How can a protein grip a surface on which charged and greasy side chains lie side by side? The bacterial septation regulator SpoVG poses this problem at a site where a helix rich in glutamate, lysine and arginine adjoins a largely nonpolar strand. Covering nonpolar groups is generally favorable, whereas covering a charge strips away water that something must replace.

The target sequence is: MEITEVRVSLRNDEKLKAFVSITLNDSFVVRGLKIIHGNSGLFVAMPSRKRPDGQHQDLAHPINDVTRKYLTEKVMHEYERELSQPQVHGHSAPERGHDGHHEF

The binder is a nanobody, which starts as: DVQLVESGGGLVQAGGSLRLSCAASGFTLDDGFSYWGRQAPGKGREWVSGIKSKGGITAYASSVKGRFTISRDNAKNTLYLQMNNLKPEDTALYYCAKYTYVGWINGNLILKLYWGQGTQVTVSS

Here is the predicted structure of the unmutated complex.
Amino acid sequence: MEITEVRVSLRNDEKLKAFVSITLNDSFVVRGLKIIHGNSGLFVAMPSRKRPDGQHQDLAHPINDVTRKYLTEKVMHEYERELSQPQVHGHSAPERGHDGHHEF
Amino acid sequence: DVQLVESGGGLVQAGGSLRLSCAASGFTLDDGFSYWGRQAPGKGREWVSGIKSKGGITAYASSVKGRFTISRDNAKNTLYLQMNNLKPEDTALYYCAKYTYVGWINGNLILKLYWGQGTQVTVSS
Repeated sequence: MEITEVRVSLRNDEKLKAFVSITLNDSFVVRGLKIIHGNSGLFVAMPSRKRPDGQHQDLAHPINDVTRKYLTEKVMHEYERELSQPQVHGHSAPERGHDGHHEF
Repeated sequence: DVQLVESGGGLVQAGGSLRLSCAASGFTLDDGFSYWGRQAPGKGREWVSGIKSKGGITAYASSVKGRFTISRDNAKNTLYLQMNNLKPEDTALYYCAKYTYVGWINGNLILKLYWGQGTQVTVSS
């Protein structure tokens, strides 16, 4: 499995940092990934649906740690590239603190 | 304690070269992934170059590709940025940053971002 494209749509929000889509092998798109700033740090959330009982169920996800790390690195790398572009939605003031970008 | 400390900045004439270093302590650079960024006066932050936790795969911003080279020495726990053919527009505060894997919570891989205070690079014409 090769991630051949990552698209990041930045959000101006404290917790939901971005919506993400990925393209696999130039052939298959997975939409609805998110970058979340949780209480313990950042993570890439898989696309999910809310069940009638209120719990979330992932619609697509890696099944091993190697693939999860690979996906996470590809997504977060593109996220950082998007943050560096001055015209993008998420060029808001950098966050200071343990779990975010530091301001200079 | 997690620390990233940049060094190697300074004043250099256009066309010159500098090598920046980022010494890491409290974690290893082969866990997670690392990058160099820069911030020029009055401008937003710019991502410059990144390197993956394993395999040494590198990427560059178009503005520096072919002139800058990122590398990592795992034995010294140090990230480098070799900057060649420097231009006045490369003048900025250069900082290294690292996403470190913290752990797994509810099936999610948690990252924390750490960065240093930066080292100044000034390129005179």

Numbering is sequential along each chain and follows no antibody scheme. Every structure and binding outcome here is a computed prediction, with no affinity measurement behind it.

In the starting model, the binder's Phe33, Tyr35, Tyr99 and Tyr101 face the target helix, while Leu111 pairs its backbone with Leu42 of the target strand. All three binding loops, CDR1, CDR2 and CDR3, take part. Each candidate adds a mutation to the best design so far and is compared with it.

What happens when Lys112Gln removes a positive charge from CDR3?

Prediction: The candidate is expected to bind worse. The lysine only grazes the target's Ser40 and Gly41, yet with glutamine the binder cannot be placed reliably. Such faint contacts do not explain the loss.

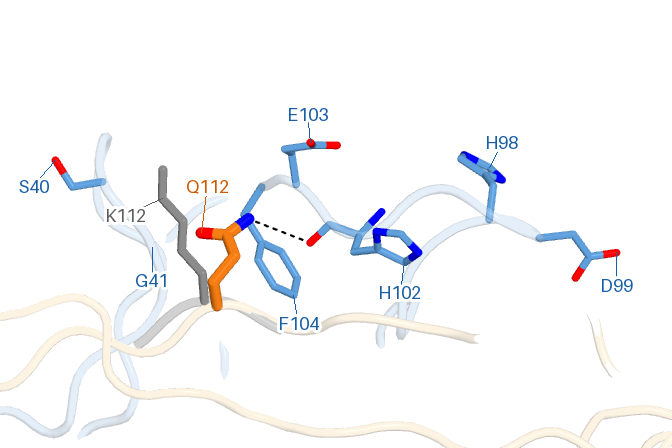
Lys112Gln is shown with the old side chain in gray, the new one in orange and target residues, including Ser40 and Gly41, in blue. These views use one predicted model apiece and draw its polar contacts as dashes; a bond that most other predictions lack is treated as absent in the text.

And if Lys112Glu reverses that charge?

Prediction: The modelled interface deteriorates, and the light touch on the target's Ser40 and Gly41 gives way to an uncertain placement. Both replacements lack a positive charge, so the charge may matter, although no salt bridge accounts for it.

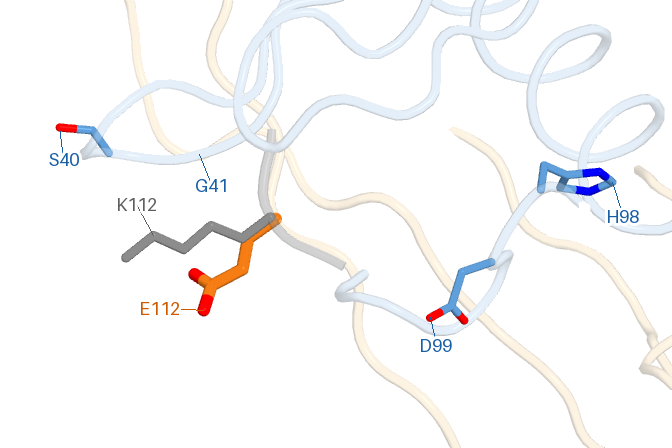
Lys112Glu appears with target Ser40, Gly41, His98 and Asp99.

How does Tyr114Gln, which trades a CDR3 ring for an amide, fare?

Prediction: Computed affinity decreases. Tyr114 has no lasting contact with the target, but the variant lacks a dependable binding arrangement. The contacts offer no reason, though the tyrosine might support the loop's own shape.

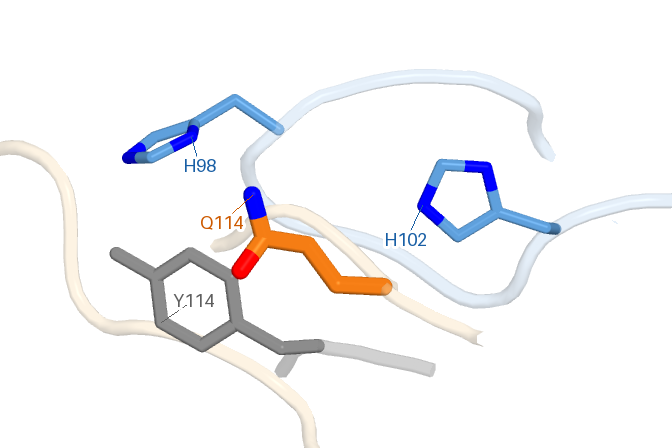
Tyr114Gln is laid onto the earlier pose, near target His98 and His102.

What does Tyr35Thr do in CDR1?

Prediction: The modelled interface deteriorates sharply. Tyr35 lies against the target's Glu80 and hydrogen-bonds to it, whereas the threonine variant finds no convincing position. Threonine also has a hydroxyl, but is probably too short to deliver it. The starting design remains the best so far.

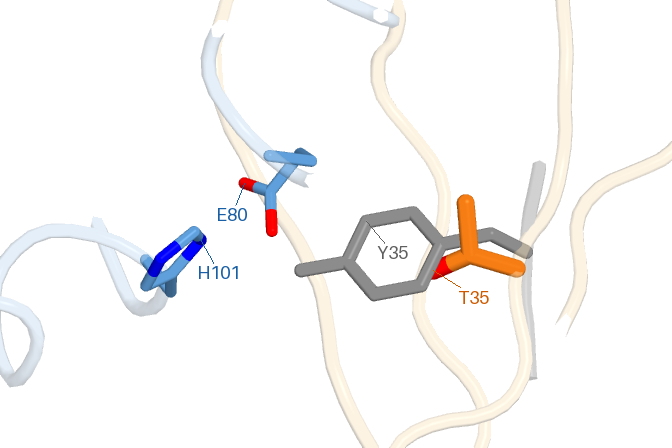
Tyr35Thr is drawn with target Glu80 and His101.

What follows when Lys52Leu puts a nonpolar side chain in CDR2?

Prediction: Computed affinity increases, and the mutation is carried forward. Lysine hardly reaches the target's Glu73, while leucine rests against target Glu73, Lys74 and His77. The binder's Phe33, Tyr114 and Trp115 also gain contacts with target His77, His102 and Pro94, respectively. Removing a positive charge near the target's Lys74 may be the main benefit.

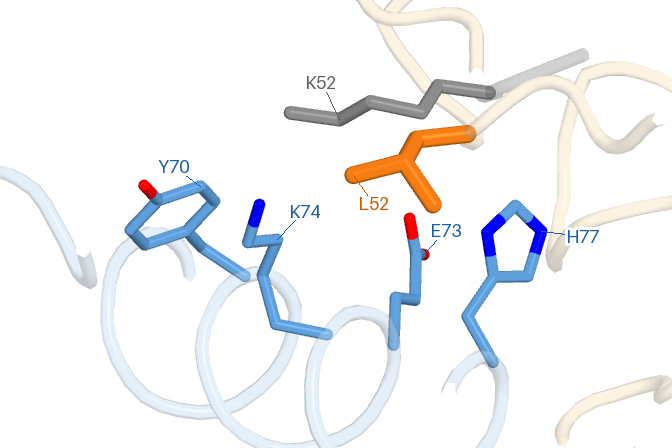
Lys52Leu faces target Tyr70, Glu73, Lys74 and His77.

Does the hydroxyl that Phe33Tyr adds to CDR1 make a difference?

Prediction: The modelled interface improves, making this the best design so far. The ring keeps its contacts with target Glu73, Met76 and His77, now reaches Glu80, and adds a hydrogen bond to His77. The binder shifts, bonding its Gly32 backbone to target Glu73 and giving up the recent contacts of its Tyr114 and Trp115. A ring with a polar tip seems to suit this mixed surface.

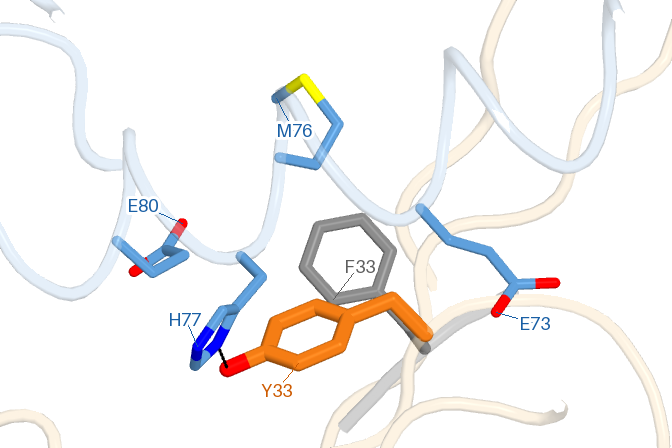
Phe33Tyr sits among target Glu73, Met76, His77 and Glu80.

How does the helix receive the bulkier side chain of Leu52Trp?

Prediction: Modelled binding is about the same, so leucine stays. Tryptophan covers the same target residues, Glu73, Lys74 and His77, and hydrogen-bonds to the Glu73 backbone. However, the binder moves and its Tyr33 loses contact with target Met76, which may cancel the gain.

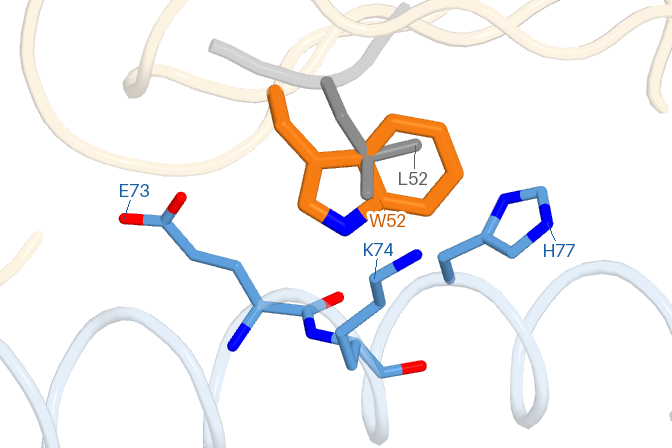
Leu52Trp is shown beside target Glu73, Lys74 and His77.

What if Asp31Gly removes an acidic side chain from CDR1?

Prediction: This candidate is expected to bind worse. Asp31 forms a salt bridge with the target's Lys69, whereas glycine merely brushes target Glu73. The missing charge pair is the likely cause, and a more flexible loop could contribute.

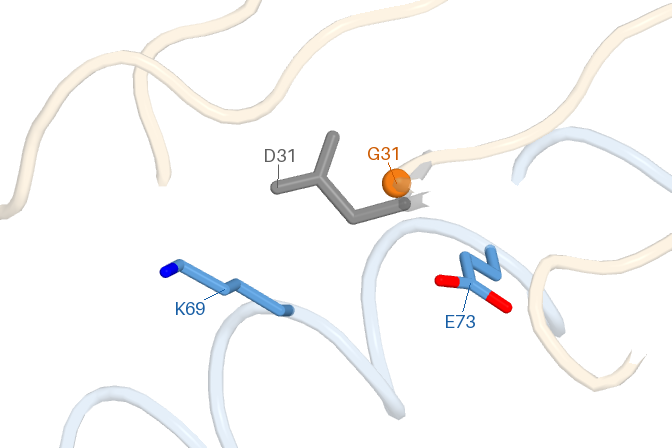
Asp31Gly appears with target Lys69 and Glu73.

What comes of Tyr33Thr, which keeps a hydroxyl without the ring?

Prediction: Computed affinity decreases steeply. Tyrosine spans target Glu73, Met76, His77 and Glu80, but threonine only skims Glu73 and His77 and makes no hydrogen bond to the histidine. The binder shifts, and its Gly32 loses the bond to target Glu73. The ring's reach and breadth appear central here.

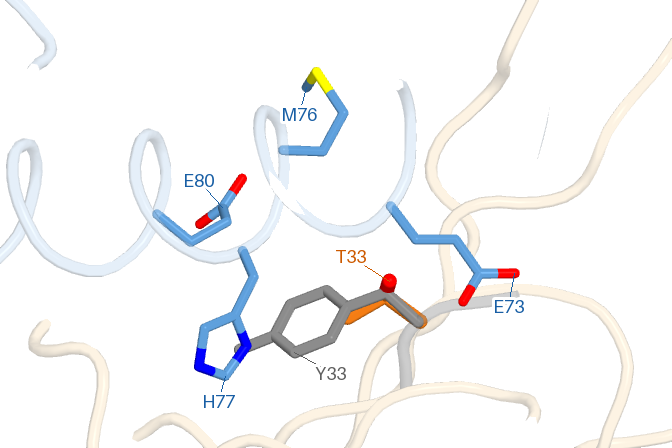
Tyr33Thr is drawn against target Glu73, Met76, His77 and Glu80.

How does CDR3 respond to the unbranched side chain of Leu109Met?

Prediction: The mutation is tolerated in the model, with no clear gain, and is not kept. In the best design so far, Leu109 pairs its backbone with target Val44 and touches Val44, Met46, Arg68 and Leu71. Methionine instead lies along target Arg68, Lys69 and Thr72. As the binder moves, its Leu52 meets target Tyr70 and its Trp115 meets target Arg96, but its Arg45 also nears that like charge. These exchanges may balance out.

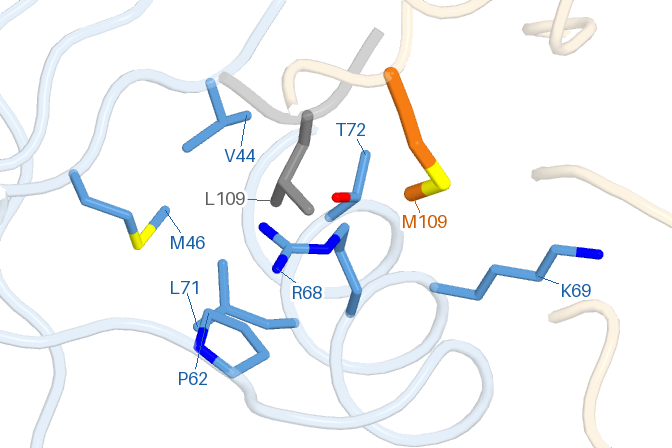
Leu109Met is shown with target residues including Val44, Met46, Arg68, Lys69 and Thr72.

What happens when Leu52Gly removes that CDR2 side chain altogether?

Prediction: Computed affinity holds roughly steady, and leucine is retained. Glycine scarcely contacts target Glu73, but the binder resettles so that its Ile57 takes over against Glu73, Lys74 and His77. Since glycine, leucine and tryptophan fare alike, the earlier gain probably owes more to losing lysine than to any particular shape.

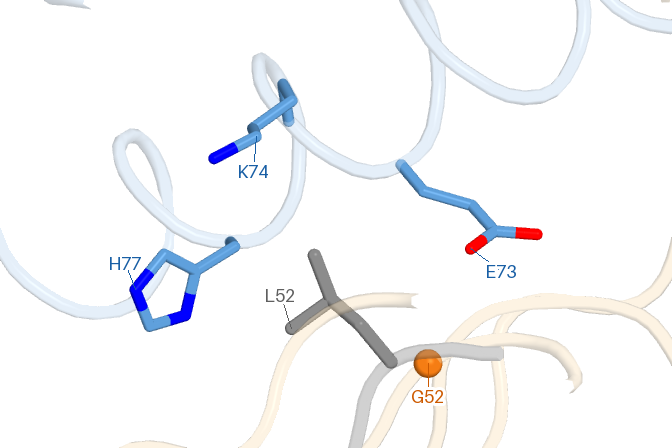
Leu52Gly appears beside target Glu73, Lys74 and His77.

What is the effect of Tyr99Asn in CDR3?

Prediction: The mutation is severely damaging in the model. Tyr99 touches Leu42 on the target strand and Met76 and Glu80 on the helix, hydrogen-bonding to Glu80. With asparagine, no trustworthy complex emerges. A short amide presumably cannot span both surfaces.

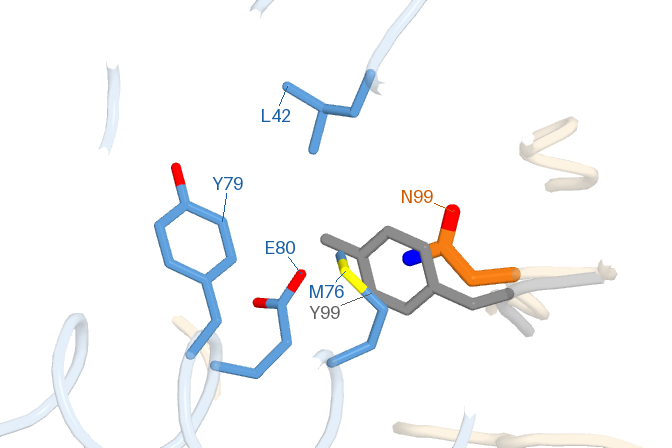
Tyr99Asn is drawn with target Leu42, Met76, Tyr79 and Glu80.

Does the methyl group that Gly107Ala adds to CDR3 matter?

Prediction: Modelled binding changes little, and glycine stays. The backbone here swaps a hydrogen bond with the target's Met46 backbone for one with target Arg68, while a shift brings the binder's Leu52 against target Tyr70. This stretch of loop seems to have comparable alternative positions.

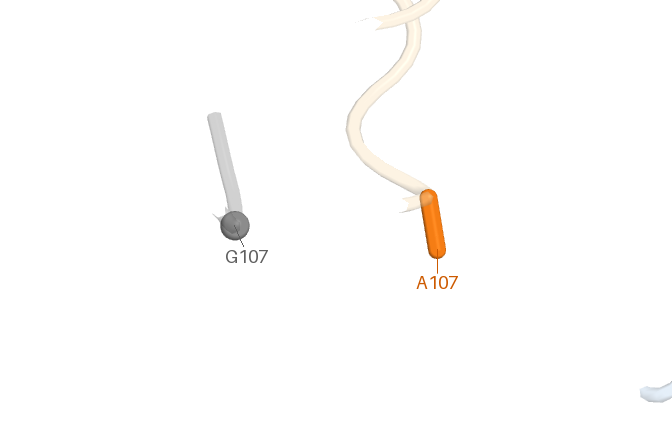
Gly107Ala is shown with the old binder laid onto the new pose and no target residue close enough to draw.

What about Asn108Val, which makes the neighboring position nonpolar?

Prediction: It is expected to be tolerated without benefit, and is not carried forward. Both side chains lean on the target's Phe43, suggesting that the amide is dispensable. With a shift in pose, the binder's Leu52 reaches target Tyr70, and its Leu109 trades target Arg68 for Thr72.

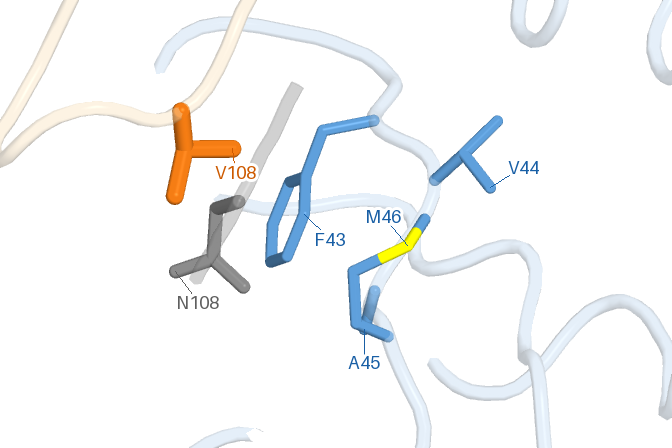
Asn108Val lies near target Phe43, Val44, Ala45 and Met46.

How does Trp104Arg, exchanging a large CDR3 ring for a positive charge, turn out?

Prediction: The candidate is expected to bind better and becomes the best design so far. Tryptophan rests on the target's Met46, His61, Pro62 and Arg68, whereas arginine forms a salt bridge with target Asp65. The binder also gains a hydrogen bond from its Gly107 backbone to target Arg68, and contact between its Leu52 and target Tyr70. Together these apparently outweigh the lost packing and the closeness of the two arginines.

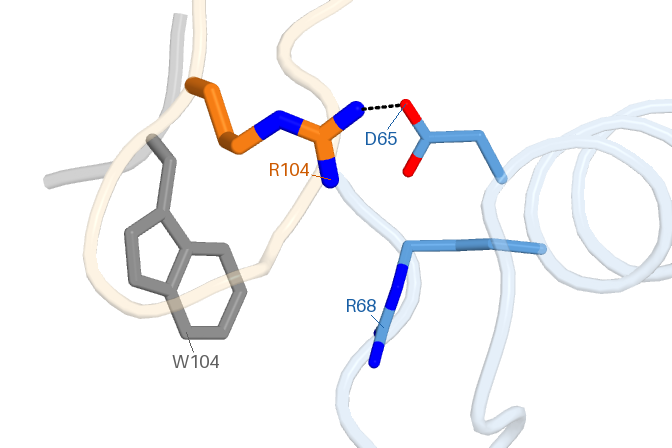
Trp104Arg is shown with target Asp65 and Arg68, the old binder laid onto the new pose.

What changes when Tyr101Phe takes a hydroxyl from CDR3?

Prediction: Computed affinity is essentially unchanged, and tyrosine remains. Hydrogen bonds to target Glu73 and the Lys69 backbone disappear, but the ring still lies on both residues and adds Thr72. The binder's Leu111 also gains packing against target Leu42. The ring seems to count for more than its hydroxyl.

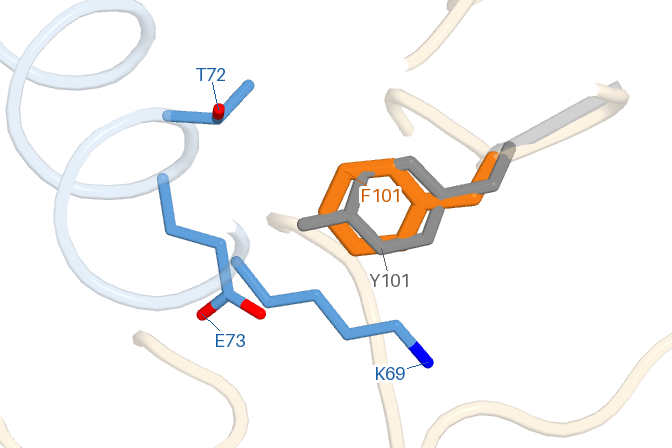
Tyr101Phe faces target Lys69, Thr72 and Glu73.

What if Tyr99Arg places a positive charge opposite the target's Glu80?

Prediction: The modelled interface deteriorates. Arginine still touches target Leu42 and Met76, and a salt bridge replaces the ring's packing and hydrogen bond at Glu80. The binder's Ile105 takes over from Ile110 on target Phe43, and its Asn108 bonds to target Arg68. Arginine's length may explain why it costs less than asparagine, but a rigid ring seems a better fit for this partly nonpolar spot.

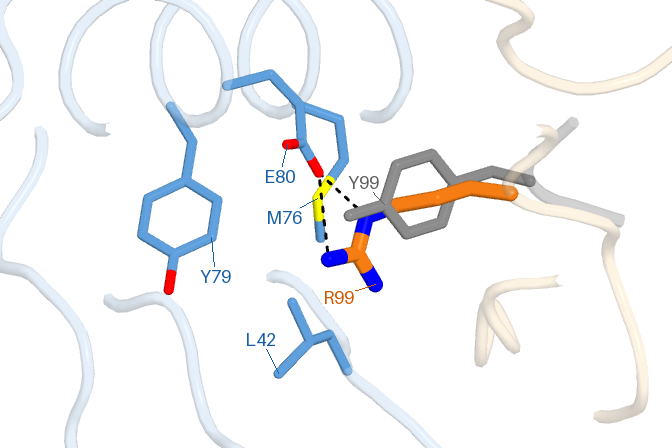
Tyr99Arg appears among target Leu42, Met76, Tyr79 and Glu80.

How does Tyr114Met, which puts a flexible nonpolar side chain in CDR3, compare?

Prediction: Expected binding is about level, so tyrosine is kept. Its marginal contact with target His102 fades, and the binder shifts. Glutamine's poorer showing could reflect a preference for nonpolar bulk here, although that candidate is built on a different design.

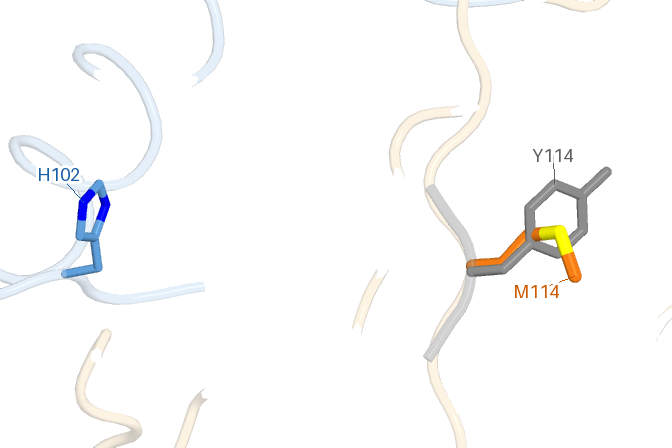
Tyr114Met is drawn with target His102.

What results when Leu111Lys introduces a charge where CDR3 meets the target strand?

Prediction: The candidate is expected to bind far worse. Lysine preserves the backbone bond to target Leu42 and the contacts with Thr72 and Met76. Yet the binder moves, and its Tyr101 loses both the bond to the target's Lys69 backbone and its packing against Glu73. Confining a charge in nonpolar surroundings is a plausible cause.

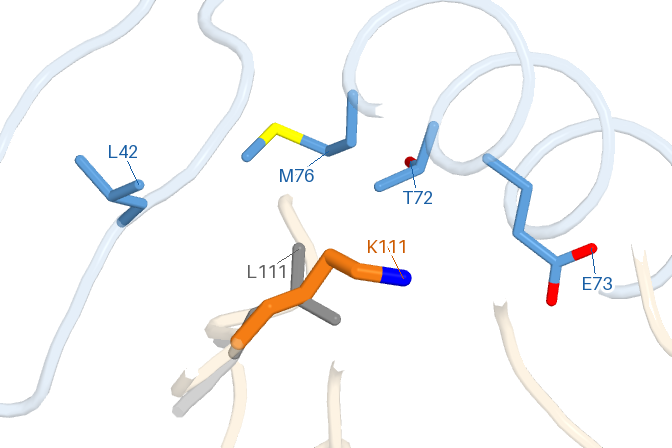
Leu111Lys sits among target Leu42, Thr72, Glu73 and Met76.

The best design overall carries Lys52Leu, Phe33Tyr and Trp104Arg. It is predicted to bind far better than the start, and its interface is modelled with confidence.

Its sequence is: DVQLVESGGGLVQAGGSLRLSCAASGFTLDDGYSYWGRQAPGKGREWVSGILSKGGITAYASSVKGRFTISRDNAKNTLYLQMNNLKPEDTALYYCAKYTYVGRINGNLILKLYWGQGTQVTVSS

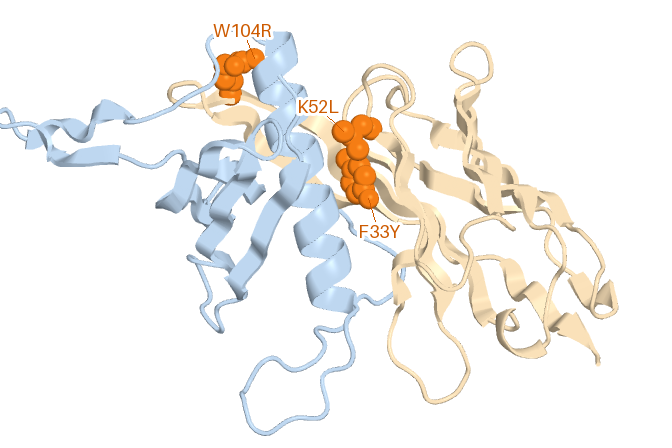
The whole final complex shows the target in pale blue, the binder in pale orange and the side chains that differ from the start as orange spheres.

The predictions favor a binder that lays aromatic rings along the target helix. Tyrosines at binder positions 33, 35 and 99 combine packing with hydrogen bonds to target His77 or Glu80, while position 101 accepts tyrosine or phenylalanine. Beside them, a nonpolar Leu111 links the target's strand and helix. Charges are favored at binder Asp31, opposite target Lys69, and at binder Arg104, opposite target Asp65, and the binder's Lys112 is preferred for less clear reasons.

Binder positions 52, 107, 108 and 109 allow some variety, and 114 accepts methionine. The models argue against lysine at 52 or 111, glutamine at 114, glycine at 31, short side chains at 33, 35 or 99, and giving up the ring at 99 even for a salt bridge.